# Side-chain swaps in an antibody Fv against a COP-associated protein

A cysteine, lying in a loop just ahead of a helix that carries another, marks this site on the COP-associated protein, a copper ion-binding protein from Actinomycetota. All structures here were computed, and each outcome reflects a prediction about the interface, not a measured affinity.

Target: MSTTTATVTGMTCGCCVNKVRDKVGALPGVTDVAVDLDSGTVTVDGAPVERQALADAVAAAGFALAD

Starting Fv: VH: EVQLVESGGGLVQPGGSLRLSCAASGFTLSDYRMHWVRQAPGKGLEWVASIRVRLGVISYADSVKGRFTISADTSKNTAYLQMNSLRAEDTAVYYCARQDRGLSSRTGRPTVFFAYWGQGTLVTVSS VL: DIQMTQSPSSLSASVGDRVTITCRASQSVEDWLAWYQQKPGKAPKLLIYSADSLQSGVPSRFSGSRSGTDFTLTISSLQPEDFATYYCQQSFYDPYTFGQGTKVEIK

Co-folded model of the target and the binder:
């Protein structure tokens, strides 16, 4: 069980939050995803997630990871 | 404590320009998403633009795209709305607002809303 | 854009009356809905956030509820200071949109 935290850019609304949560939540081994619109923070619990896989999921939602 | 003060409104001819300011105090402006909301005389509220400085996120209403530019100067803790090519329908009181978050009782997840507003500044566009 | 349709557009009521204002979203905005009160010449003031949560400092006679895409603001016992225009606002979709407003007049 691990926790990964990352920052997402481009989110403006609740719809954006849901898209990110859904795409990141579909990654293998993920058990929970928390998305905070104001901070842009995505918190991922479960099996360790490679950064590229996280970046791809966020891109599939229409947004980008911040560096 | 938290305070927002708009300035820069006035009378301007169609096609003219104005720059509005929203001076923030009691918080660091770059930590929040800031909004401009306008209200034409006797009418309802209309969202205009937003900026989330630290995340680099800007959004505009279709009615103002290409004419208005939102920006911020973090050293002055101030947001701006540059209004160009003004039209009569831009006549309104312009408010700035800070976006805040609060938890939904149903889901336990955050939603956003405008907890703090400035007093507004009047922009009149008439020939 | 998401349309927020308020009803009624205006109403008159007596002090002590129970007042109900509704706001219908053109599609689901989940619970990303806020209610504001605006008095003439003043900025809007937040009353309710997340559909049913009371903002700090707002009297308990104000309450909010949601049923699907229908949202309700209730004032359980209208007071003279409640004369104002009330707006709902959604933040689930960009652009954020407001209802057209409901003016409450005291008889």
């Amino acid at each position: 069980m691990s926790t990964t935290t990352a920052t997402v850019t481009g989110m403006t609304c609740g719809c954006c939050v849901n898209k990110v949560r859904d795409k990141v939540g579909a990654l293998p081994g993920v058990t929970d995803v928390a998305v905070d619109l104001d901070s842009g923070t995505v918190t991922v619990d479960g099996a360790p997630v490679e950064r590229q896989a996280l970046a791809d999921a966020v891109a599939a939602a229409g947004f980008a990871l911040a560096d | 404590e938290v305070q927002l003060v708009e300035s820069g409104g006035g009378l301007v001819q169609p096609g003219g320009s104005l720059r509005l300011s929203c001076a923030a105090s009691g918080f660091t402006l770059s930590d929040y998403r800031m909004h401009w909301v306008r209200q034409a005389p006797g009418k309802g509220l209309e969202w205009v633009a937003s900026i989330r400085v630290r995340l680099g996120v800007i959004s505009y209403a279709d009615s103002v795209k290409g004419r208005f530019t939102i920006s911020a100067d973090t050293s002055k803790n101030t947001a701006y709305l540059q209004m160009n090519s003004l039209r009569a329908e831009d006549t309104a009181v312009y408010y700035c607002a800070r976006q805040d978050r609060g938890l939904s009782s149903r889901t336990g997840r955050p939603t956003v809303f405008f907890a703090y507003w400035g007093q507004g500044t009047l922009v009149t566009v008439s020939s | 854009d998401i349309q927020m349709t308020q009803s009624p557009s205006s109403l008159s009521a007596s002090v002590g009356d129970r007042v109900t204002i509704t706001c219908r979203a053109s599609q689901s905005v989940e619970d990303w809905l806020a209610w504001y009160q605006q008095k003439p010449g003043k900025a809007p003031k937040l009353l309710i956030y997340s559909a049913d949560s009371l903002q700090s400092g707002v009297p308990s006679r104000f309450s909010g509820s949601r049923s699907g895409t229908d949202f309700t603001l209730t004032i359980s016992s209208l007071q003279p200071e409640d004369f104002a225009t009330y707006y709902c606002q959604q933040s689930f979709y960009d652009p954020y949109t407001f209802g057209q407003g409901t003016k409450v007049e005291i008889k």

That cysteine, C13, belongs to the T9–C13 loop, which leads into helical G14, C15, V17 and N18. Strand residues V35 and D36 and the L37–S39 loop form another part of the site. Antibody residues carry H: (heavy) or L: (light) and are numbered sequentially along each chain; target residues have no prefix.

Trial 1. H:R109N replaced a CDR-H3 arginine that lay against the target's R21, positive charge beside positive charge. Predicted binding was unchanged, and the starting design remained the running best. The asparagine only grazed R21, so any relief from repulsion may have been offset by lost packing.

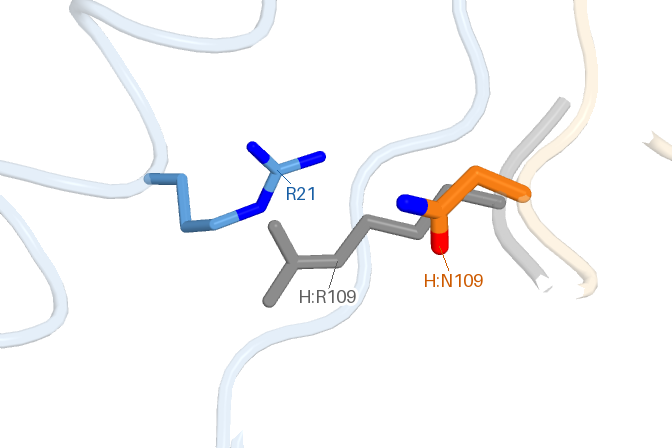
H:R109N beside target R21, with the old side chain gray, the new one orange and the target's residues blue. Here and below, any dashes link polar atoms that lie close in one sampled model; the text goes by what most predictions agree on, which may be fewer bonds.

Trial 2. L:Y93L exchanged the CDR-L3 tyrosine that rested on C15. Predicted binding was sharply reduced. The variant could not be placed on the target with confidence; a branched side chain may substitute poorly for a flat ring here.

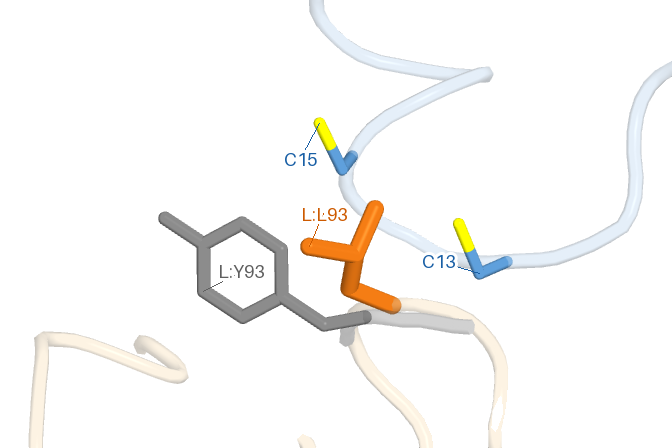
L:Y93L laid onto the earlier pose, with C13 and C15.

Trial 3. H:R52H altered a CDR-H2 arginine hydrogen-bonded to the D38 backbone. The swap was predicted to strengthen binding and was carried forward. Histidine kept that bond, and H:L55 gained packing against S39 and G40, perhaps because the shorter side chain let the loop settle closer. Meanwhile, L:D94 lost its hydrogen bond to T12, and H:D100 came near the like-charged D38.

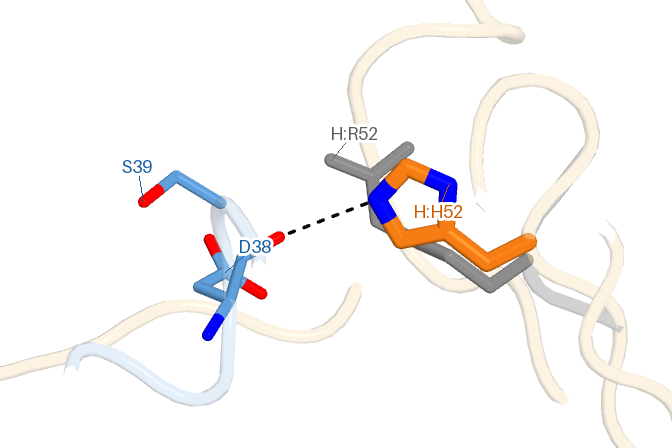
H:R52H with D38 and S39.

Trial 4. H:D100G removed that CDR-H3 carboxylate from beside D38. The variant outperformed the running best in silico and took its place. Glycine scarcely touched D38, but H:P110 now packed there, and H:R33 gained packing and a hydrogen bond to the backbone at L37. Packing of H:R33 on T12 and H:R101 on D36 was lost, as was the H:H52 bond. Relief of charge repulsion probably helped, though added loop flexibility may have too.

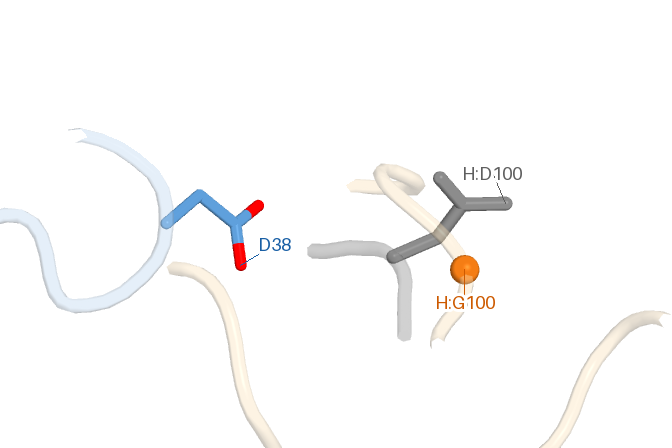
H:D100G with D38.

Trial 5. L:F92V shortened a CDR-L3 residue whose ring covered G14, C15 and N18 and whose backbone hydrogen-bonded to those of G14 and C15. By the model, the variant was far less likely to bind. No reliable pose emerged, plausibly because valine is too small to cover this end of the helix.

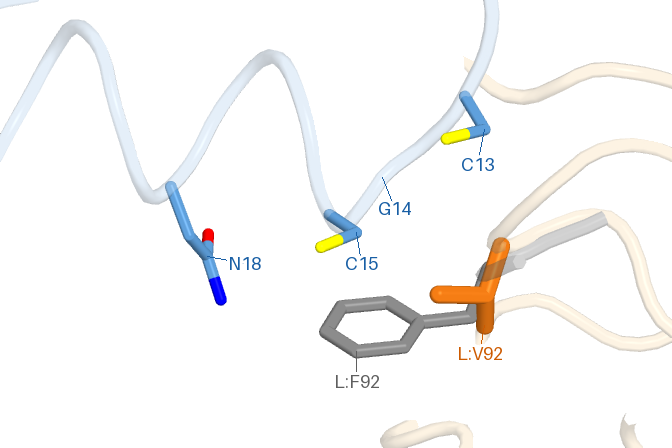
L:F92V laid onto the earlier pose, with C13, G14, C15 and N18.

Trial 6. L:F92W put a larger ring on the same helical patch. This was expected to reduce affinity. Tryptophan retained the packing and backbone bonds, but L:E30 lost its hydrogen bond to N18, suggesting that the extra bulk disturbed its neighbour.

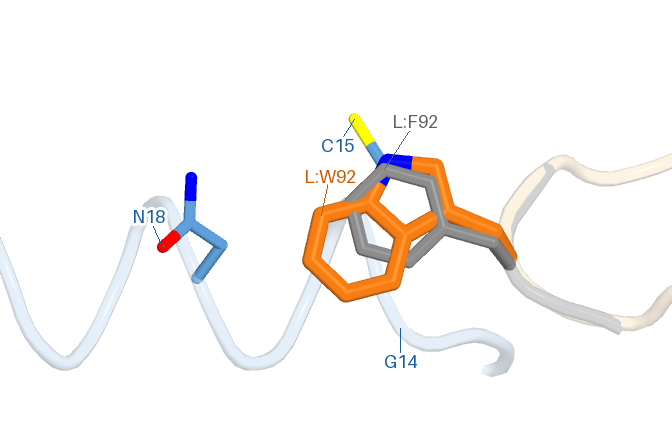
L:F92W with G14, C15 and N18.

Trial 7. H:R33S replaced the CDR-H1 arginine that by now hydrogen-bonded to the M11 and L37 backbones and leaned on L37. The swap was predicted to weaken binding greatly. Serine made no lasting contact, and the L:D94 bond to T12, present again in the running best, disappeared. Arginine's length and multiple donors apparently let it bridge the two target loops.

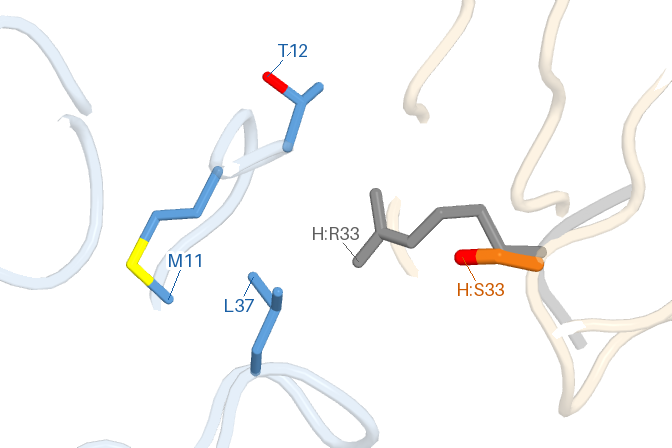
H:R33S with M11, T12 and L37.

Trial 8. L:D94S changed the CDR-L3 aspartate hydrogen-bonded to T12. The variant underperformed badly in silico. Its position on the target was uncertain. Serine can form hydrogen bonds, but may lack the reach or charge that suits this threonine.

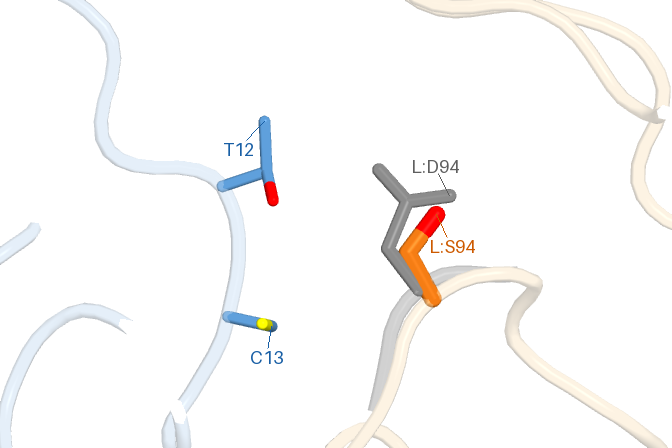
L:D94S laid onto the earlier pose, with T12 and C13.

Trial 9. H:G56D added a side chain to a CDR-H2 position that only brushed G10. Predicted binding was improved, making this the running best. The aspartate packed against T9, probably extending the interface; no hydrogen bond or salt bridge pointed to a role for its charge.

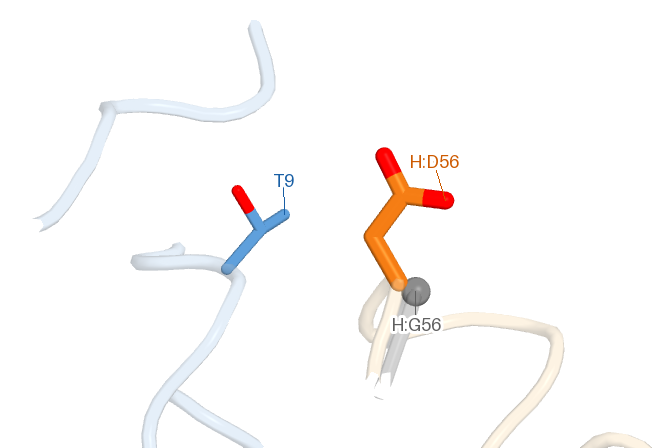
H:G56D with T9.

Trial 10. L:D94I made the hydrogen-bonding partner of T12 branched and nonpolar. A large drop in predicted binding followed. Isoleucine held no steady contact, H:D56 left T9, and H:Q99 lost its hydrogen bond to D38. Losing a polar anchor may have loosened the wider interface.

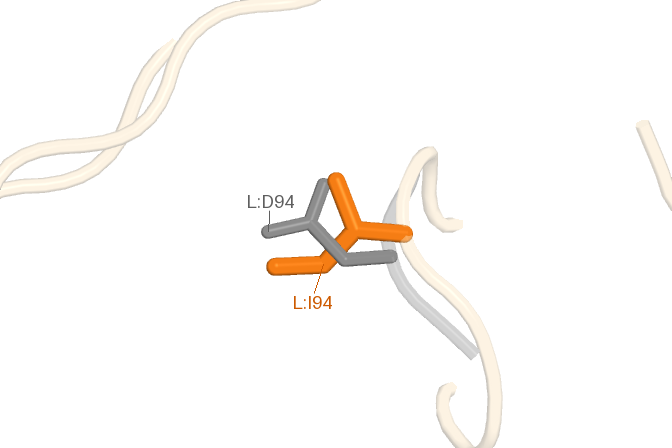
L:D94I, with the old binder laid onto the new pose and no target residue close enough to draw.

Trial 11. H:G102A added a methyl group to a CDR-H3 glycine with no persistent target contact. The model rated the variant less likely to bind. Alanine also stayed clear of the target, yet packing of H:R101 on D38 and H:P110 on D36 was lost. The effect was presumably indirect, through a loop shape that glycine permits.

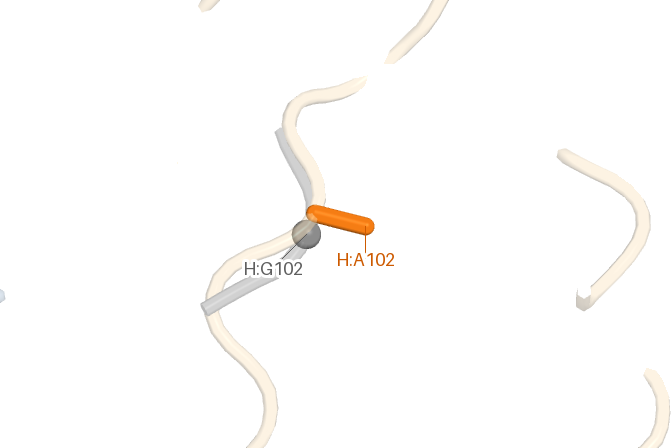
H:G102A, with no target residue close enough to draw.

Trial 12. L:D94F put an aromatic ring in place of the carboxylate bonded to T12. The swap was expected to reduce affinity substantially. Phenylalanine only skimmed T12 and C13. Although L:Y96 gained packing on T12, hydrogen bonds from H:R33 to L37 and H:L55 to G10 vanished, along with H:D56 packing on T9. Together with serine and isoleucine, this suggested a specific need for the carboxylate.

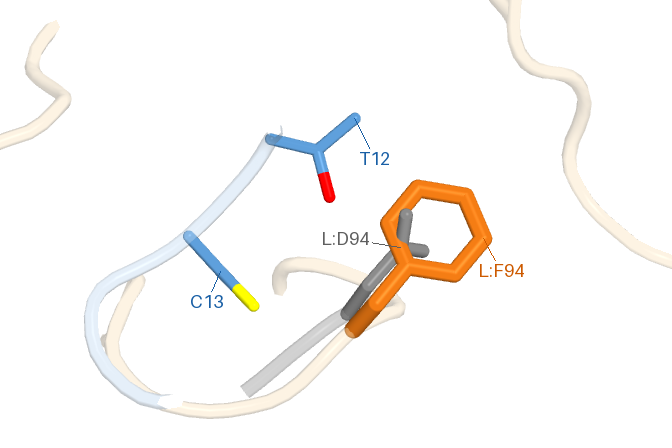
L:D94F with T12 and C13.

Trial 13. L:Y93A stripped away the ring lying on C15. Predicted binding was reduced. Alanine made only glancing contact with C13 and C15, and packing was lost between L:F92 and N18, H:D56 and T9, and H:P110 and D36. The ring likely steadies the interface, though the contacts did not explain why leucine had cost more, on an earlier background.

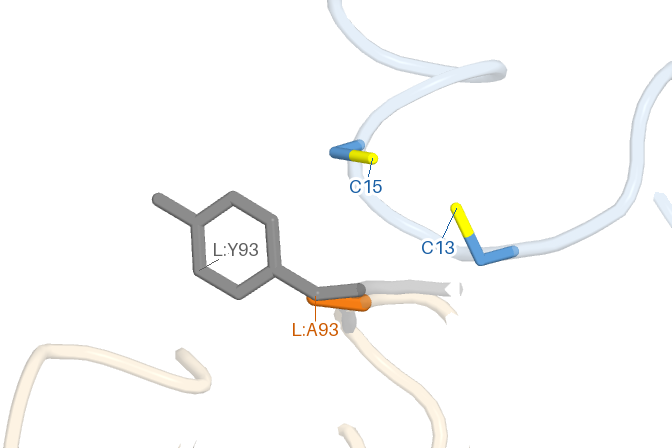
L:Y93A with C13 and C15.

Trial 14. L:F92W again enlarged the ring over G14, C15 and N18, this time with H:G56D present. It underperformed the running best in silico. As before, its own contacts survived while the L:E30 bond to N18 did not, consistent with crowding.

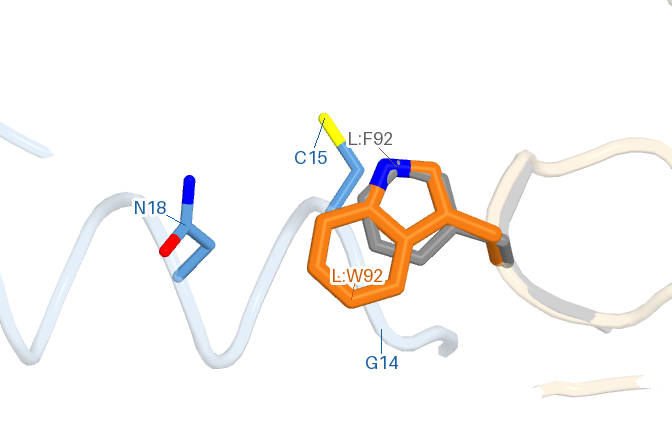
L:F92W with G14, C15 and N18.

Trial 15. L:E30F replaced the CDR-L1 glutamate hydrogen-bonded to N18. The swap was predicted to weaken binding severely. No dependable pose was obtained. Phenylalanine cannot make that bond, and its bulk may also fit poorly beside the amide.

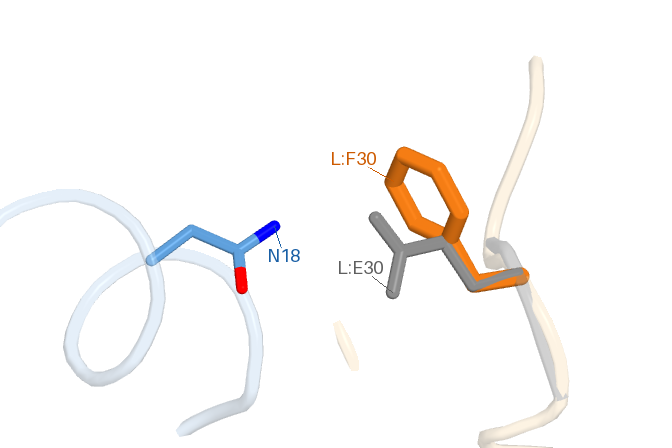
L:E30F laid onto the earlier pose, with N18.

Trial 16. L:F92L substituted an aliphatic side chain for the ring over G14, C15 and N18. Predicted binding was greatly reduced. Leucine preserved the backbone bonds but packed only on G14, and H:P110 lost contact with D36. Hydrophobicity alone thus seemed insufficient without a ring's breadth.

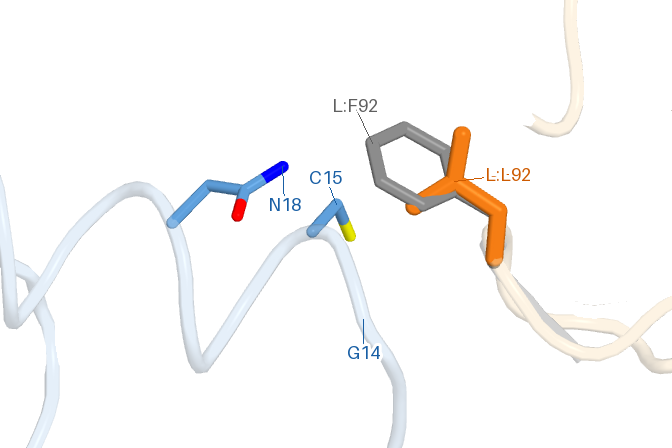
L:F92L with G14, C15 and N18.

Trial 17. L:W32H shrank the CDR-L1 tryptophan that lay across C13, G14 and L37. The variant was much less likely to bind, by the model. It had no convincing placement; the smaller, more polar histidine probably could not span this largely nonpolar surface.

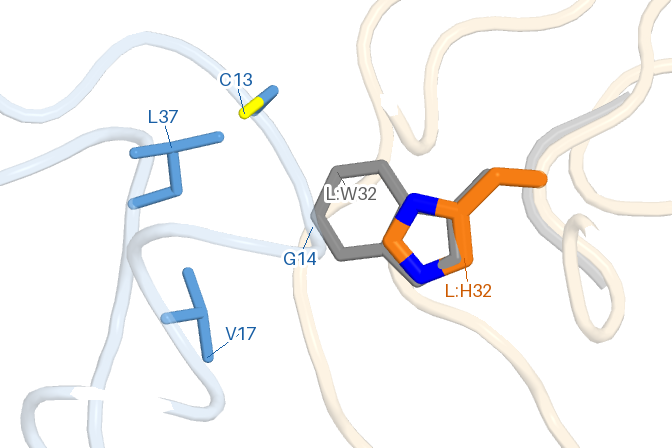
L:W32H laid onto the earlier pose, with C13, G14, V17 and L37.

Trial 18. H:R109L replaced the CDR-H3 arginine still near the like-charged R21. The swap was expected to enhance affinity and was kept. Leucine packed on V35 and D36. Since asparagine had also removed the charge without benefit, albeit on the starting design, the new packing was the likelier source of the gain.

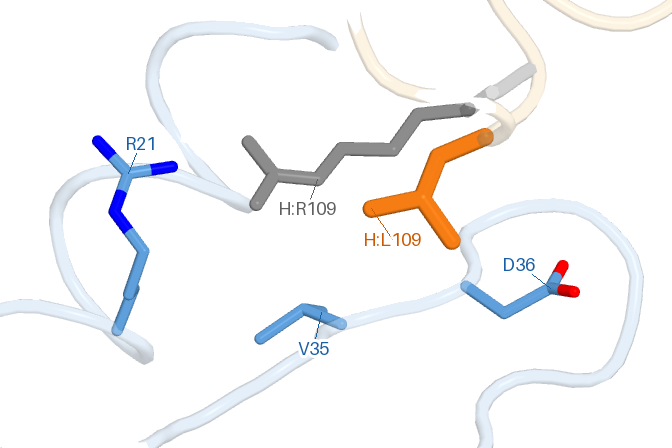
H:R109L with R21, V35 and D36.

The overall best design carried H:R52H + H:G56D + H:D100G + H:R109L. It had a confidently modelled interface and far outperformed the start in silico.

Final Fv: VH: EVQLVESGGGLVQPGGSLRLSCAASGFTLSDYRMHWVRQAPGKGLEWVASIHVRLDVISYADSVKGRFTISADTSKNTAYLQMNSLRAEDTAVYYCARQGRGLSSRTGLPTVFFAYWGQGTLVTVSS VL: DIQMTQSPSSLSASVGDRVTITCRASQSVEDWLAWYQQKPGKAPKLLIYSADSLQSGVPSRFSGSRSGTDFTLTISSLQPEDFATYYCQQSFYDPYTFGQGTKVEIK

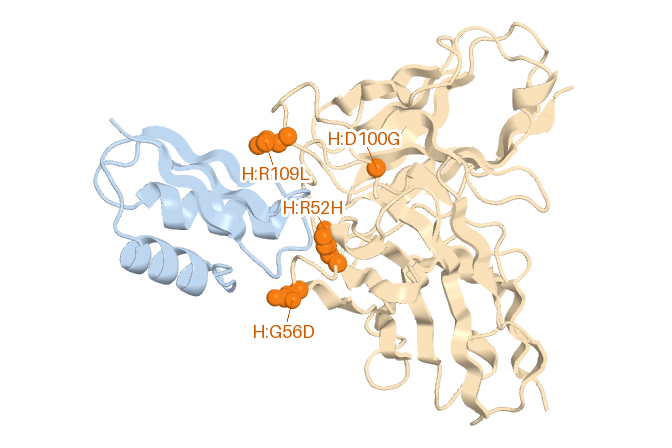
The whole final complex, with the target pale blue, the binder pale orange and side chains that differ from the start as orange spheres.

Against this target, the predictions favor aromatic cover around the cysteines: tryptophan at L:32 over C13, G14, V17 and L37, phenylalanine at L:92 on the start of the helix, and tyrosine at L:93 on C15. They also favor polar anchors: glutamate at L:30 for N18, aspartate at L:94 for T12, and arginine at H:33 between the M11 and L37 backbones. The hydrogen bonds made by H:Q99, L:S91 and L:Y96 persisted in the final model, but those positions were not varied.

Predicted gains came from the heavy chain, with histidine at H:52, aspartate at H:56 against T9, glycine at H:100 near D38, and leucine at H:109 against V35 and D36. The predictions argue against shrinking the aromatics, enlarging L:92, making the anchors short or nonpolar, placing a carboxylate at H:100 beside D38, or adding a side chain to H:G102.